# Designing a minibinder for MraZ, mutation by mutation

The target is the transcriptional regulator MraZ from a Deltaproteobacteria bacterium.

Target sequence: MLFPSLNAELRLDPKGRVMLPRALRTALDLAGVNRLVAFANGGPGAGLAFYKVEDFAAMAERYQGADPMDPRARLFALAVHSTAQRVSIDSAGRMLIPKELRSLLSLERDLYLFTAGPWFELWDRRRWADQAYPDAASLWEQLNGLGALSMPRTEPVAP

Starting binder: DLLEAYSRLFNRLRRMVRDGVSLSKVRAEPKRFFRKNMPDLSDDDIDSFIDFMIEYLIALNER

Predicted structure:
Amino acid sequence: MLFPSLNAELRLDPKGRVMLPRALRTALDLAGVNRLVAFANGGPGAGLAFYKVEDFAAMAERYQGADPMDPRARLFALAVHSTAQRVSIDSAGRMLIPKELRSLLSLERDLYLFTAGPWFELWDRRRWADQAYPDAASLWEQLNGLGALSMPRTEPVAP
Amino acid sequence: DLLEAYSRLFNRLRRMVRDGVSLSKVRAEPKRFFRKNMPDLSDDDIDSFIDFMIEYLIALNER
Repeated sequence: MLFPSLNAELRLDPKGRVMLPRALRTALDLAGVNRLVAFANGGPGAGLAFYKVEDFAAMAERYQGADPMDPRARLFALAVHSTAQRVSIDSAGRMLIPKELRSLLSLERDLYLFTAGPWFELWDRRRWADQAYPDAASLWEQLNGLGALSMPRTEPVAP
Repeated sequence: DLLEAYSRLFNRLRRMVRDGVSLSKVRAEPKRFFRKNMPDLSDDDIDSFIDFMIEYLIALNER
């Protein structure tokens, strides 16, 4: 199923949790979803992507079938394989972000969330502003483009 | 296959980082792995991915 279309500013608490936006919590509650799969949607300077467990399996299958002549698609699959973790949403709608993913993606305090159909992403707010219009020069920007091949690239939304 | 071989490499590197092996030694194995298994990658791309792996492995081993 699809997440409701939204963008939101969130704040990471001292324990590493975020409170999901109300519309997103409502959609998850209605679907009976209290766990997601989180993974790095690229390398340093990328965001954290979240899928429902069944949608992650479908996404992972699609990337396994990606063009075997494209080494970037193969690297993306390795990055996903290395970083994928289950995360839980508590009864209050808070979600703990694993420490190693927070460190890898430099998620400090002020975060940006946006939904993209079957998934949503969480970014450091400053780095989101820096990465919303990426140069095409680095491996990680190419990998981010592969991660977005089946999803729209969103422009920054004013608070 | 590639994912199986990568998983074995990743787990071996994870043990090396846990055991305090120097990062220069930890980097050497994945460099060889990618040159052998994905020879169409540039050295810059390989090094960038290894940086990612090492950063994540360090984060996994912090308390």

No binding was measured; every structure and outcome here comes from a prediction model.

## Round 1: R63S

The binder's last residue, R63, makes a backbone hydrogen bond to the target's K99. How would affinity compare with serine there?

Prediction: Higher than the starting design's. S63 rests against K99 and hydrogen-bonds to E100. A small polar residue may fit better beside the lysine than another positive charge. R63S is carried forward.

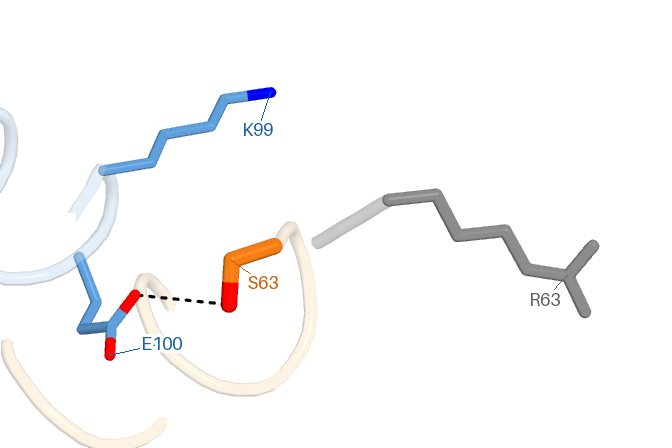
R63S beside the target's K99 and E100, with the old side chain gray, the new one orange and target residues blue. Here and below, any dashes link polar atoms that lie close in one sampled model; the description keeps to bonds found in a majority of the models.

## Round 2: S7D

S7, in the binder's first helix, only grazes the target's H81. Can S7D be regarded as beneficial?

Prediction: No, it is inconsequential. D7 packs against H81 and hydrogen-bonds to it, perhaps only repaying the cost of shedding water from a charged group. S7 stays.

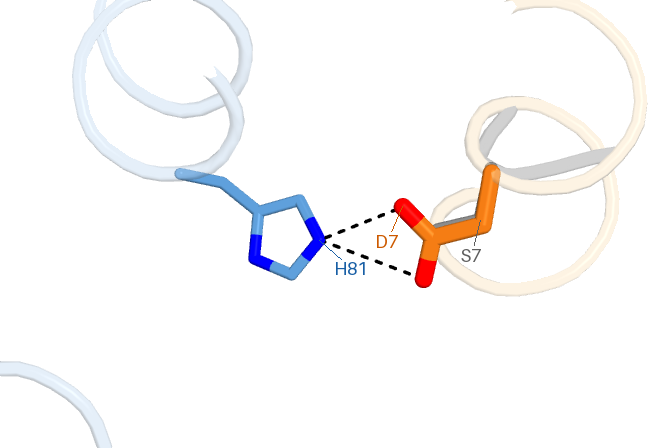
S7D with the target's H81.

## Round 3: M38Y/F52S/S63H

The binder's loop residue M38 lies on the target's P71, R74 and L75. F52, in helix 3, contacts the target's G43, P44, A79, L104 and W140, and S63 meets K99 and E100. Does M38Y/F52S/S63H outperform the best design so far?

Prediction: No, it underperforms badly, and the model cannot place it reliably. Losing the F52 ring is a plausible cause, though the mutations cannot be separated.

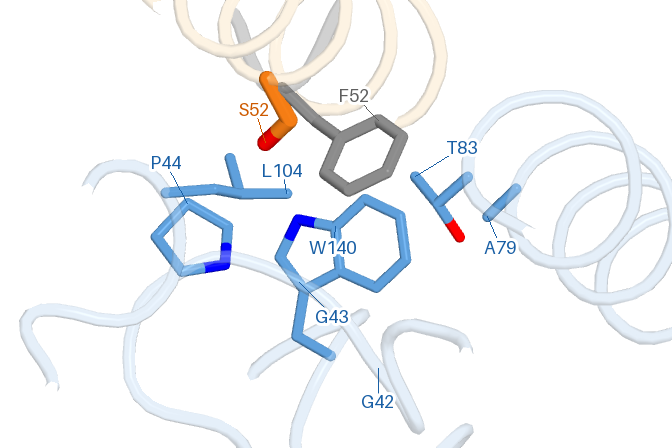
F52S laid onto the earlier design's pose, near the target's P44, A79, L104 and W140.

## Round 4: A59T

A59, late in the binder's third helix, sits against the target's E100. Imagine threonine there: how would affinity compare?

Prediction: Lower. T59 also reaches the target's S103, but the binder's D45 loses its salt bridge to R72, and F52 leaves G43. The branched side chain may nudge the helix out of position.

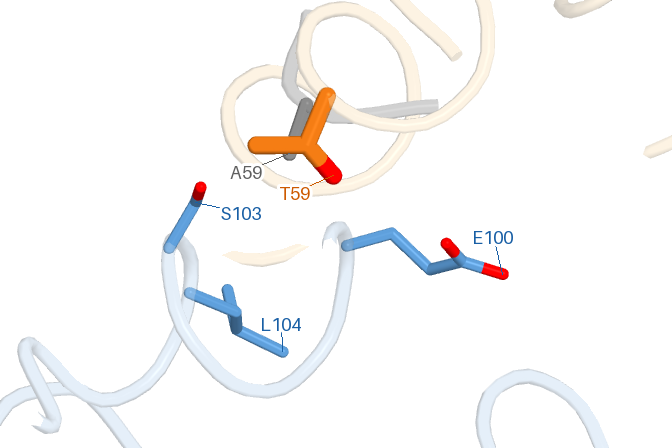
A59T with the target's E100, S103 and L104.

## Round 5: D45E/L60N

In binder helix 3, D45 forms a salt bridge with the target's R72 and touches L139, while L60 leans on E100. Is D45E/L60N beneficial?

Prediction: No, it is highly detrimental, leaving no dependable binding mode. Glutamate keeps the charge but alters its reach, and asparagine gives up hydrophobic surface; either could matter.

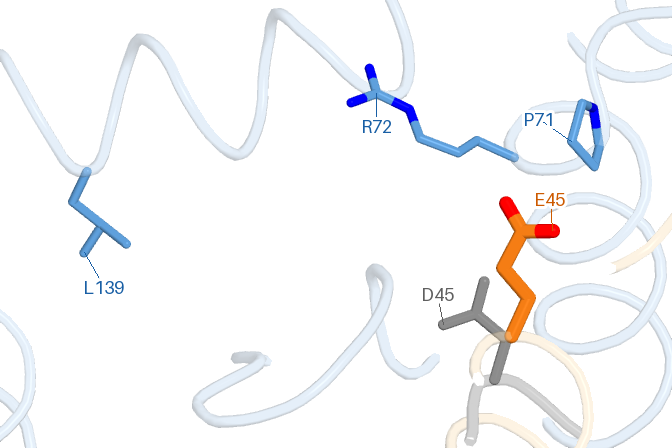
D45E near the target's P71, R72 and L139.

## Round 6: F52Y

The binder's F52 nestles among the target's G43, P44, A79, L104 and W140. Does F52Y outperform the best design so far?

Prediction: No, it underperforms. Y52 hydrogen-bonds to the backbone of the target's G42 but loses W140, and the binder's F49 slips off L78. Making room for the hydroxyl probably costs more in packing than the bond returns.

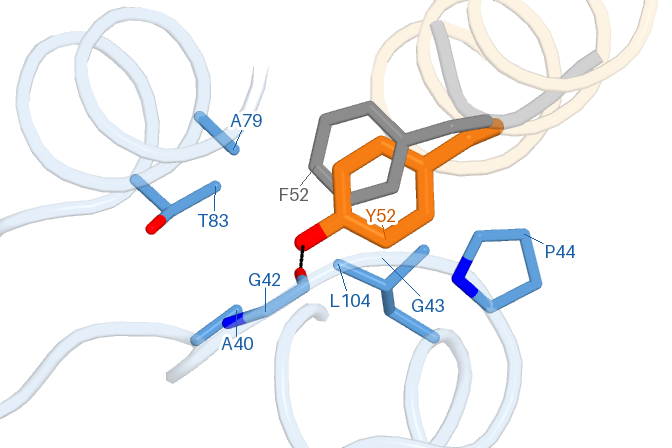
F52Y among the target's G42, G43, P44, A79 and L104.

## Round 7: L2D/Y56Q/A59R

The binder's L2 brushes the target's R74, and A59 touches E100. Y56, in helix 3, lies across the target's T83, E100, L101 and L104 and hydrogen-bonds to Q85. How would L2D/Y56Q/A59R compare in affinity?

Prediction: Much lower, with no convincing docked structure. The new charges look complementary to R74 and E100, but the loss of Y56's broad ring may outweigh them.

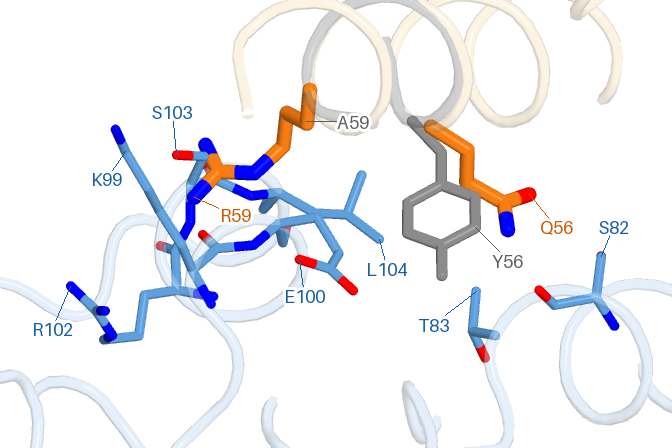
Y56Q and A59R laid onto the earlier design's pose, near the target's T83, E100 and L104.

## Round 8: Y6T

Y6, in binder helix 1, packs against the target's L78 and S82 and hydrogen-bonds to S82. Does Y6T help engage the target?

Prediction: No, it is very harmful, and the binder's position becomes uncertain. Threonine keeps a hydroxyl but is probably too short to cover L78 or reach S82.

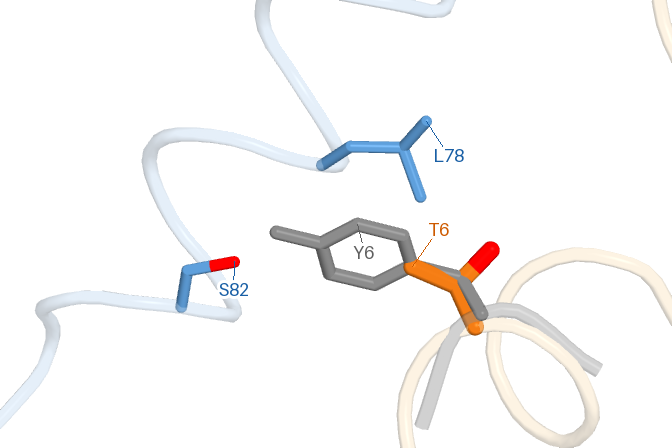
Y6T with the target's L78 and S82.

## Round 9: L3E/S48R

The binder's L3 rests on the target's H81, while S48, in helix 3, skims L139 and W140. Does L3E/S48R beat the best design so far?

Prediction: No, it binds less well. E3 trades packing on H81 for a hydrogen bond to the target's Q64, and R48 finds no lasting partner. Lost hydrophobic contact may be the reason.

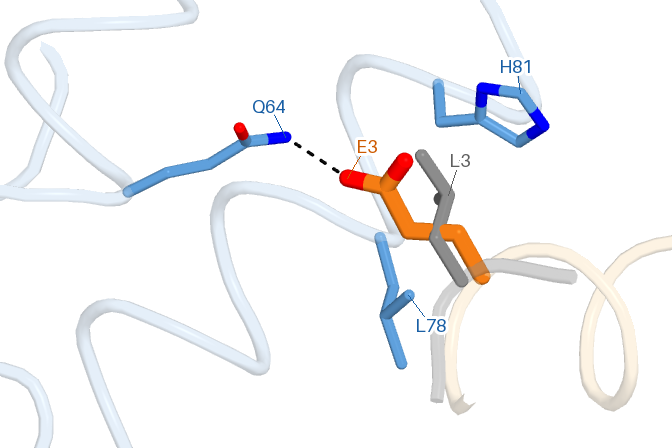
L3E with the target's Q64, L78 and H81.

## Round 10: L2F/L3F/S7D

In binder helix 1, L3 packs against the target's H81, while L2 and S7 only graze R74 and H81, respectively. What happens to affinity with L2F/L3F/S7D?

Prediction: It rises. F2 covers the target's R74 and L78, F3 spans Y63, Q64, L78 and H81, and D7 hydrogen-bonds to H81. Since S7D alone made little difference, the added aromatic surface is the likelier source. All three mutations are carried forward.

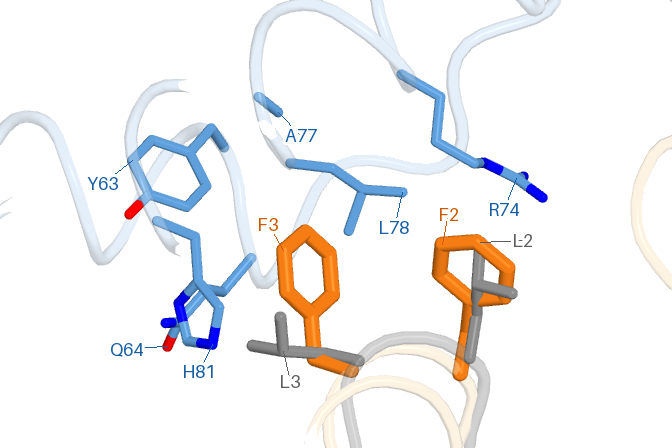
L2F and L3F with the target's Y63, Q64, R74, L78 and H81.

## Round 11: D7R/F34L

The binder's D7 hydrogen-bonds to the target's H81, and F34, in helix 2, sits on L78. Can D7R/F34L be considered beneficial?

Prediction: No, it is strongly detrimental. R7 holds no stable contact, and L34 scarcely reaches the target's L75 and L78. The lost bond and thinner packing may both contribute.

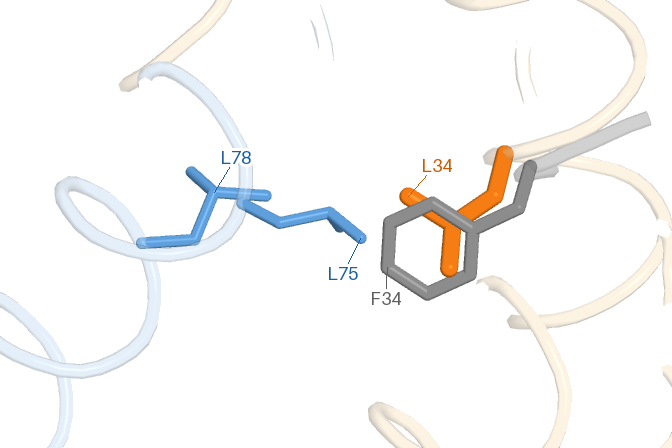
F34L with the target's L75 and L78.

## Round 12: M38F/L41V

In the binder's loop, M38 and L41 both contact the target's P71 and L75, and M38 also touches R74. Does M38F/L41V outperform the best design so far?

Prediction: No, it falls far short. Both positions keep their partners and F38 adds the target's L78, but the binder's F2 loses R74 and D7 packs less against H81. The ring might crowd helix 1, though these contacts hardly explain so large a drop.

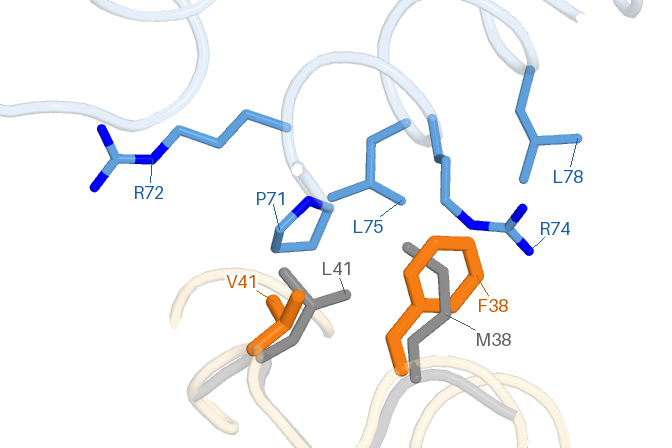
M38F and L41V with the target's P71, R74, L75 and L78.

## Round 13: F2Y/F10A/F49Y

The binder's F2 covers the target's R74 and L78, and F10 just reaches S82. F49, in helix 3, sits among the target's L75, L78, A79 and W140. How would F2Y/F10A/F49Y compare in affinity?

Prediction: Far lower. Y2 loses R74, A10 makes no consistent contact, and the binder's Y6 loses its hydrogen bond to S82. Y49 keeps its neighbors and bonds to the A79 backbone, but a hydroxyl may be costly in this greasy patch.

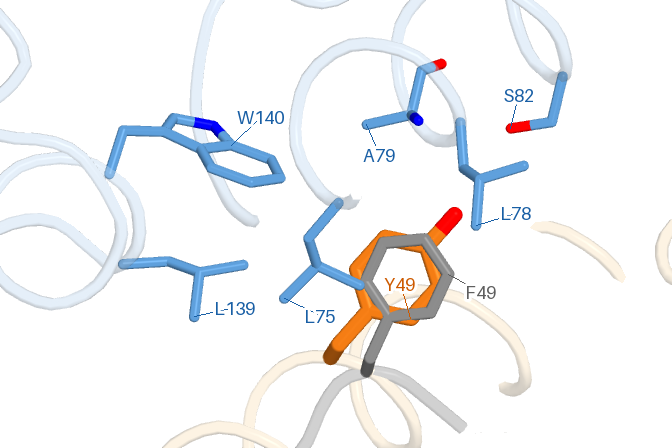
F49Y among the target's L75, L78, A79 and W140.

## Round 14: F49V/F52Y/S63N

The binder's F49 and F52 together cover a target surface including P44, L75, L78, A79, L104 and W140, while S63 hydrogen-bonds to E100. Is F49V/F52Y/S63N beneficial?

Prediction: No, it is severely detrimental, with no trustworthy placement. F52Y was already unfavorable alone, and shrinking F49 probably compounds the damage.

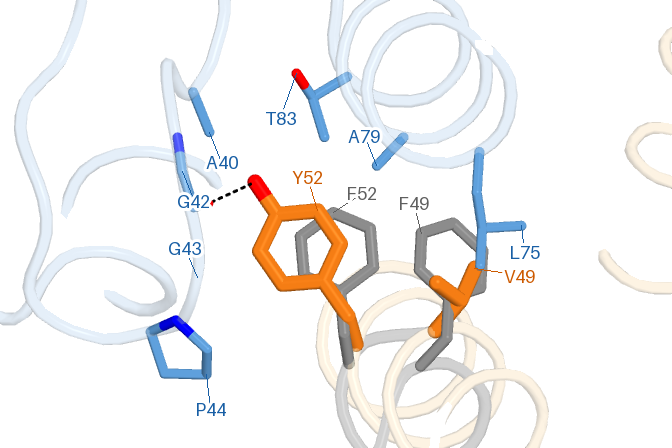
F49V and F52Y near the target's G42, P44, L75 and A79.

## Round 15: F49T

The binder's F49 contacts the target's L75, L78, A79 and W140. Does F49T alone outperform the best design so far?

Prediction: No, it does far worse. T49 retains only L75, suggesting that this patch needs a large nonpolar side chain to fill it.

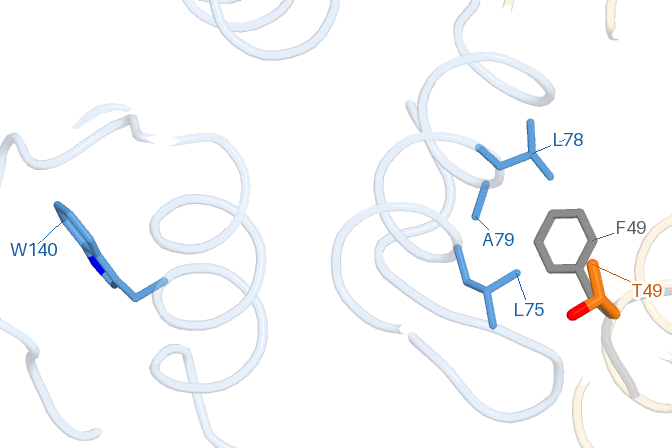
F49T with the target's L75, L78, A79 and W140.

## Round 16: M38I/L41A

The binder's M38 lies on the target's P71, R74 and L75, with L41 alongside on P71 and L75. Imagine M38I/L41A: how would affinity compare?

Prediction: Higher. I38 keeps methionine's partners, A41 only brushes P71, and the binder's N37 gains a backbone hydrogen bond to R74. A more compact loop may settle better than the bulkier F38/V41 pairing did. Both mutations are carried forward.

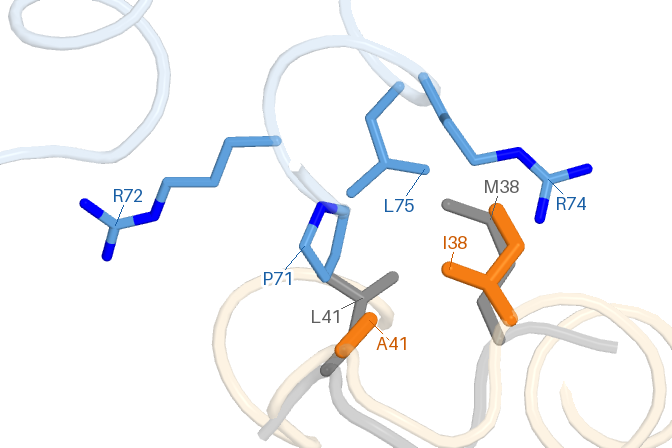
M38I and L41A with the target's P71, R74 and L75.

## Round 17: Y6E/F10W/N37Y

The binder's Y6 packs against the target's L78 and H81 and hydrogen-bonds to S82, which F10 grazes. N37, in helix 2, has its backbone bond to R74. Does Y6E/F10W/N37Y help engage the target?

Prediction: No, it hurts greatly, and no reliable complex emerges. Given the Y6T result, losing the tyrosine could be explanation enough.

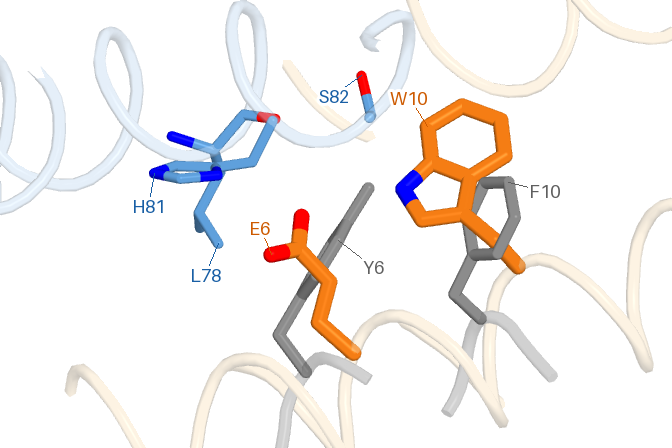
Y6E and F10W near the target's L78, H81 and S82.

## Round 18: F3T/D40Y/A59N

The binder's F3 spans the target's Y63, Q64, L78 and H81, its loop residue D40 skims P71, and A59 meets E100. Does F3T/D40Y/A59N beat the best design so far?

Prediction: No, it is much weaker, and where it would sit is unclear. Removing the F3 ring and enlarging position 59 are both suspects.

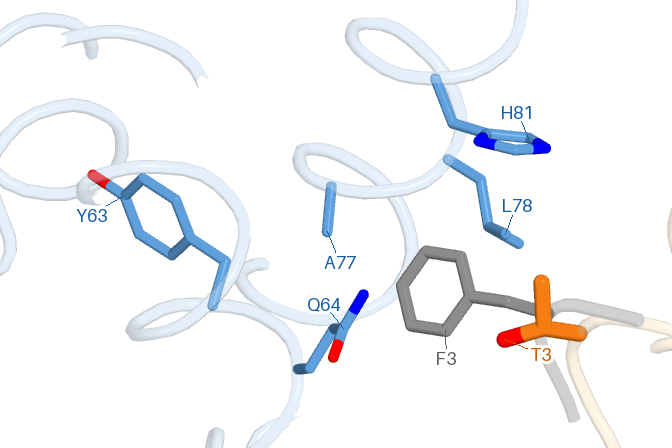
F3T near the target's Y63, Q64, L78 and H81.

## Round 19: E55P

E55, within binder helix 3, lightly touches the target's P44 and L104. How would affinity compare with proline there?

Prediction: Lower. P55 keeps no firm contact. The binder's Y56 gains a bond to the target's S82 backbone, but F3 loses Y63 and N37 loses R74. Proline probably distorts the helix, with effects across the interface.

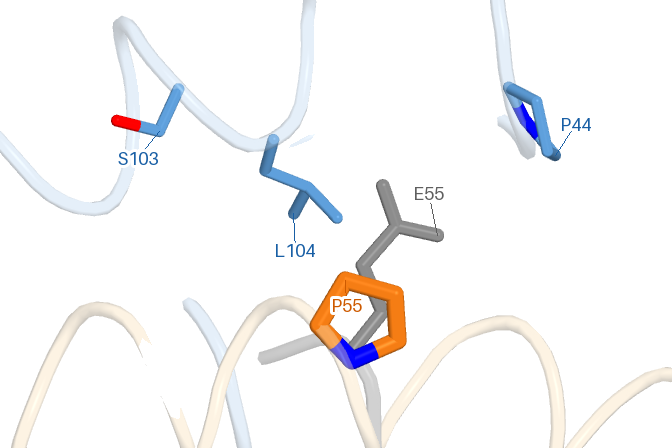
E55P near the target's P44, S103 and L104.

## What MraZ wants from a binder

The best design overall comes from round 16 and carries L2F/L3F/S7D/M38I/L41A/R63S. It is predicted to bind far better than the starting design, with a confidently modelled interface.

Final binder: DFFEAYDRLFNRLRRMVRDGVSLSKVRAEPKRFFRKNIPDASDDDIDSFIDFMIEYLIALNES

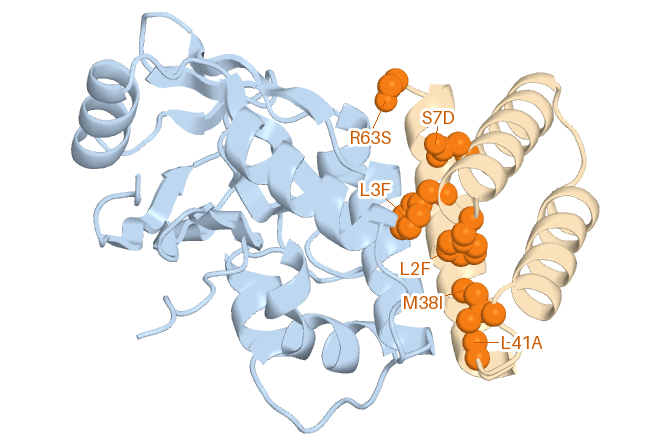
The final complex, with the target pale blue, the binder pale orange and side chains that differ from the start as orange spheres.

The predictions favor aromatic cover for the target's helical surface from R74 to S82. The binder's F2, F3, Y6, F34 and F49 converge on the target's L78, with Y6 also bonding to S82. Further along, binder F52 and Y56 cover the target's T83 and L104. Single mutations give the firmest support for tyrosine at 6 and phenylalanine at 49 and 52; the other rings were changed only in combination.

Around this core, the predictions favor compact binder residues: isoleucine at 38 paired with alanine at 41 near the target's P71, and alanine at 59 and serine at 63 beside E100. Binder D45 supplies a salt bridge to the target's R72, while position 7 accepts serine or aspartate.

They argue against shrinking the core aromatics, adding a hydroxyl at 52, enlarging 59 or putting proline in helix 3. On this target, a new hydrogen bond is not expected to make up for lost hydrophobic packing.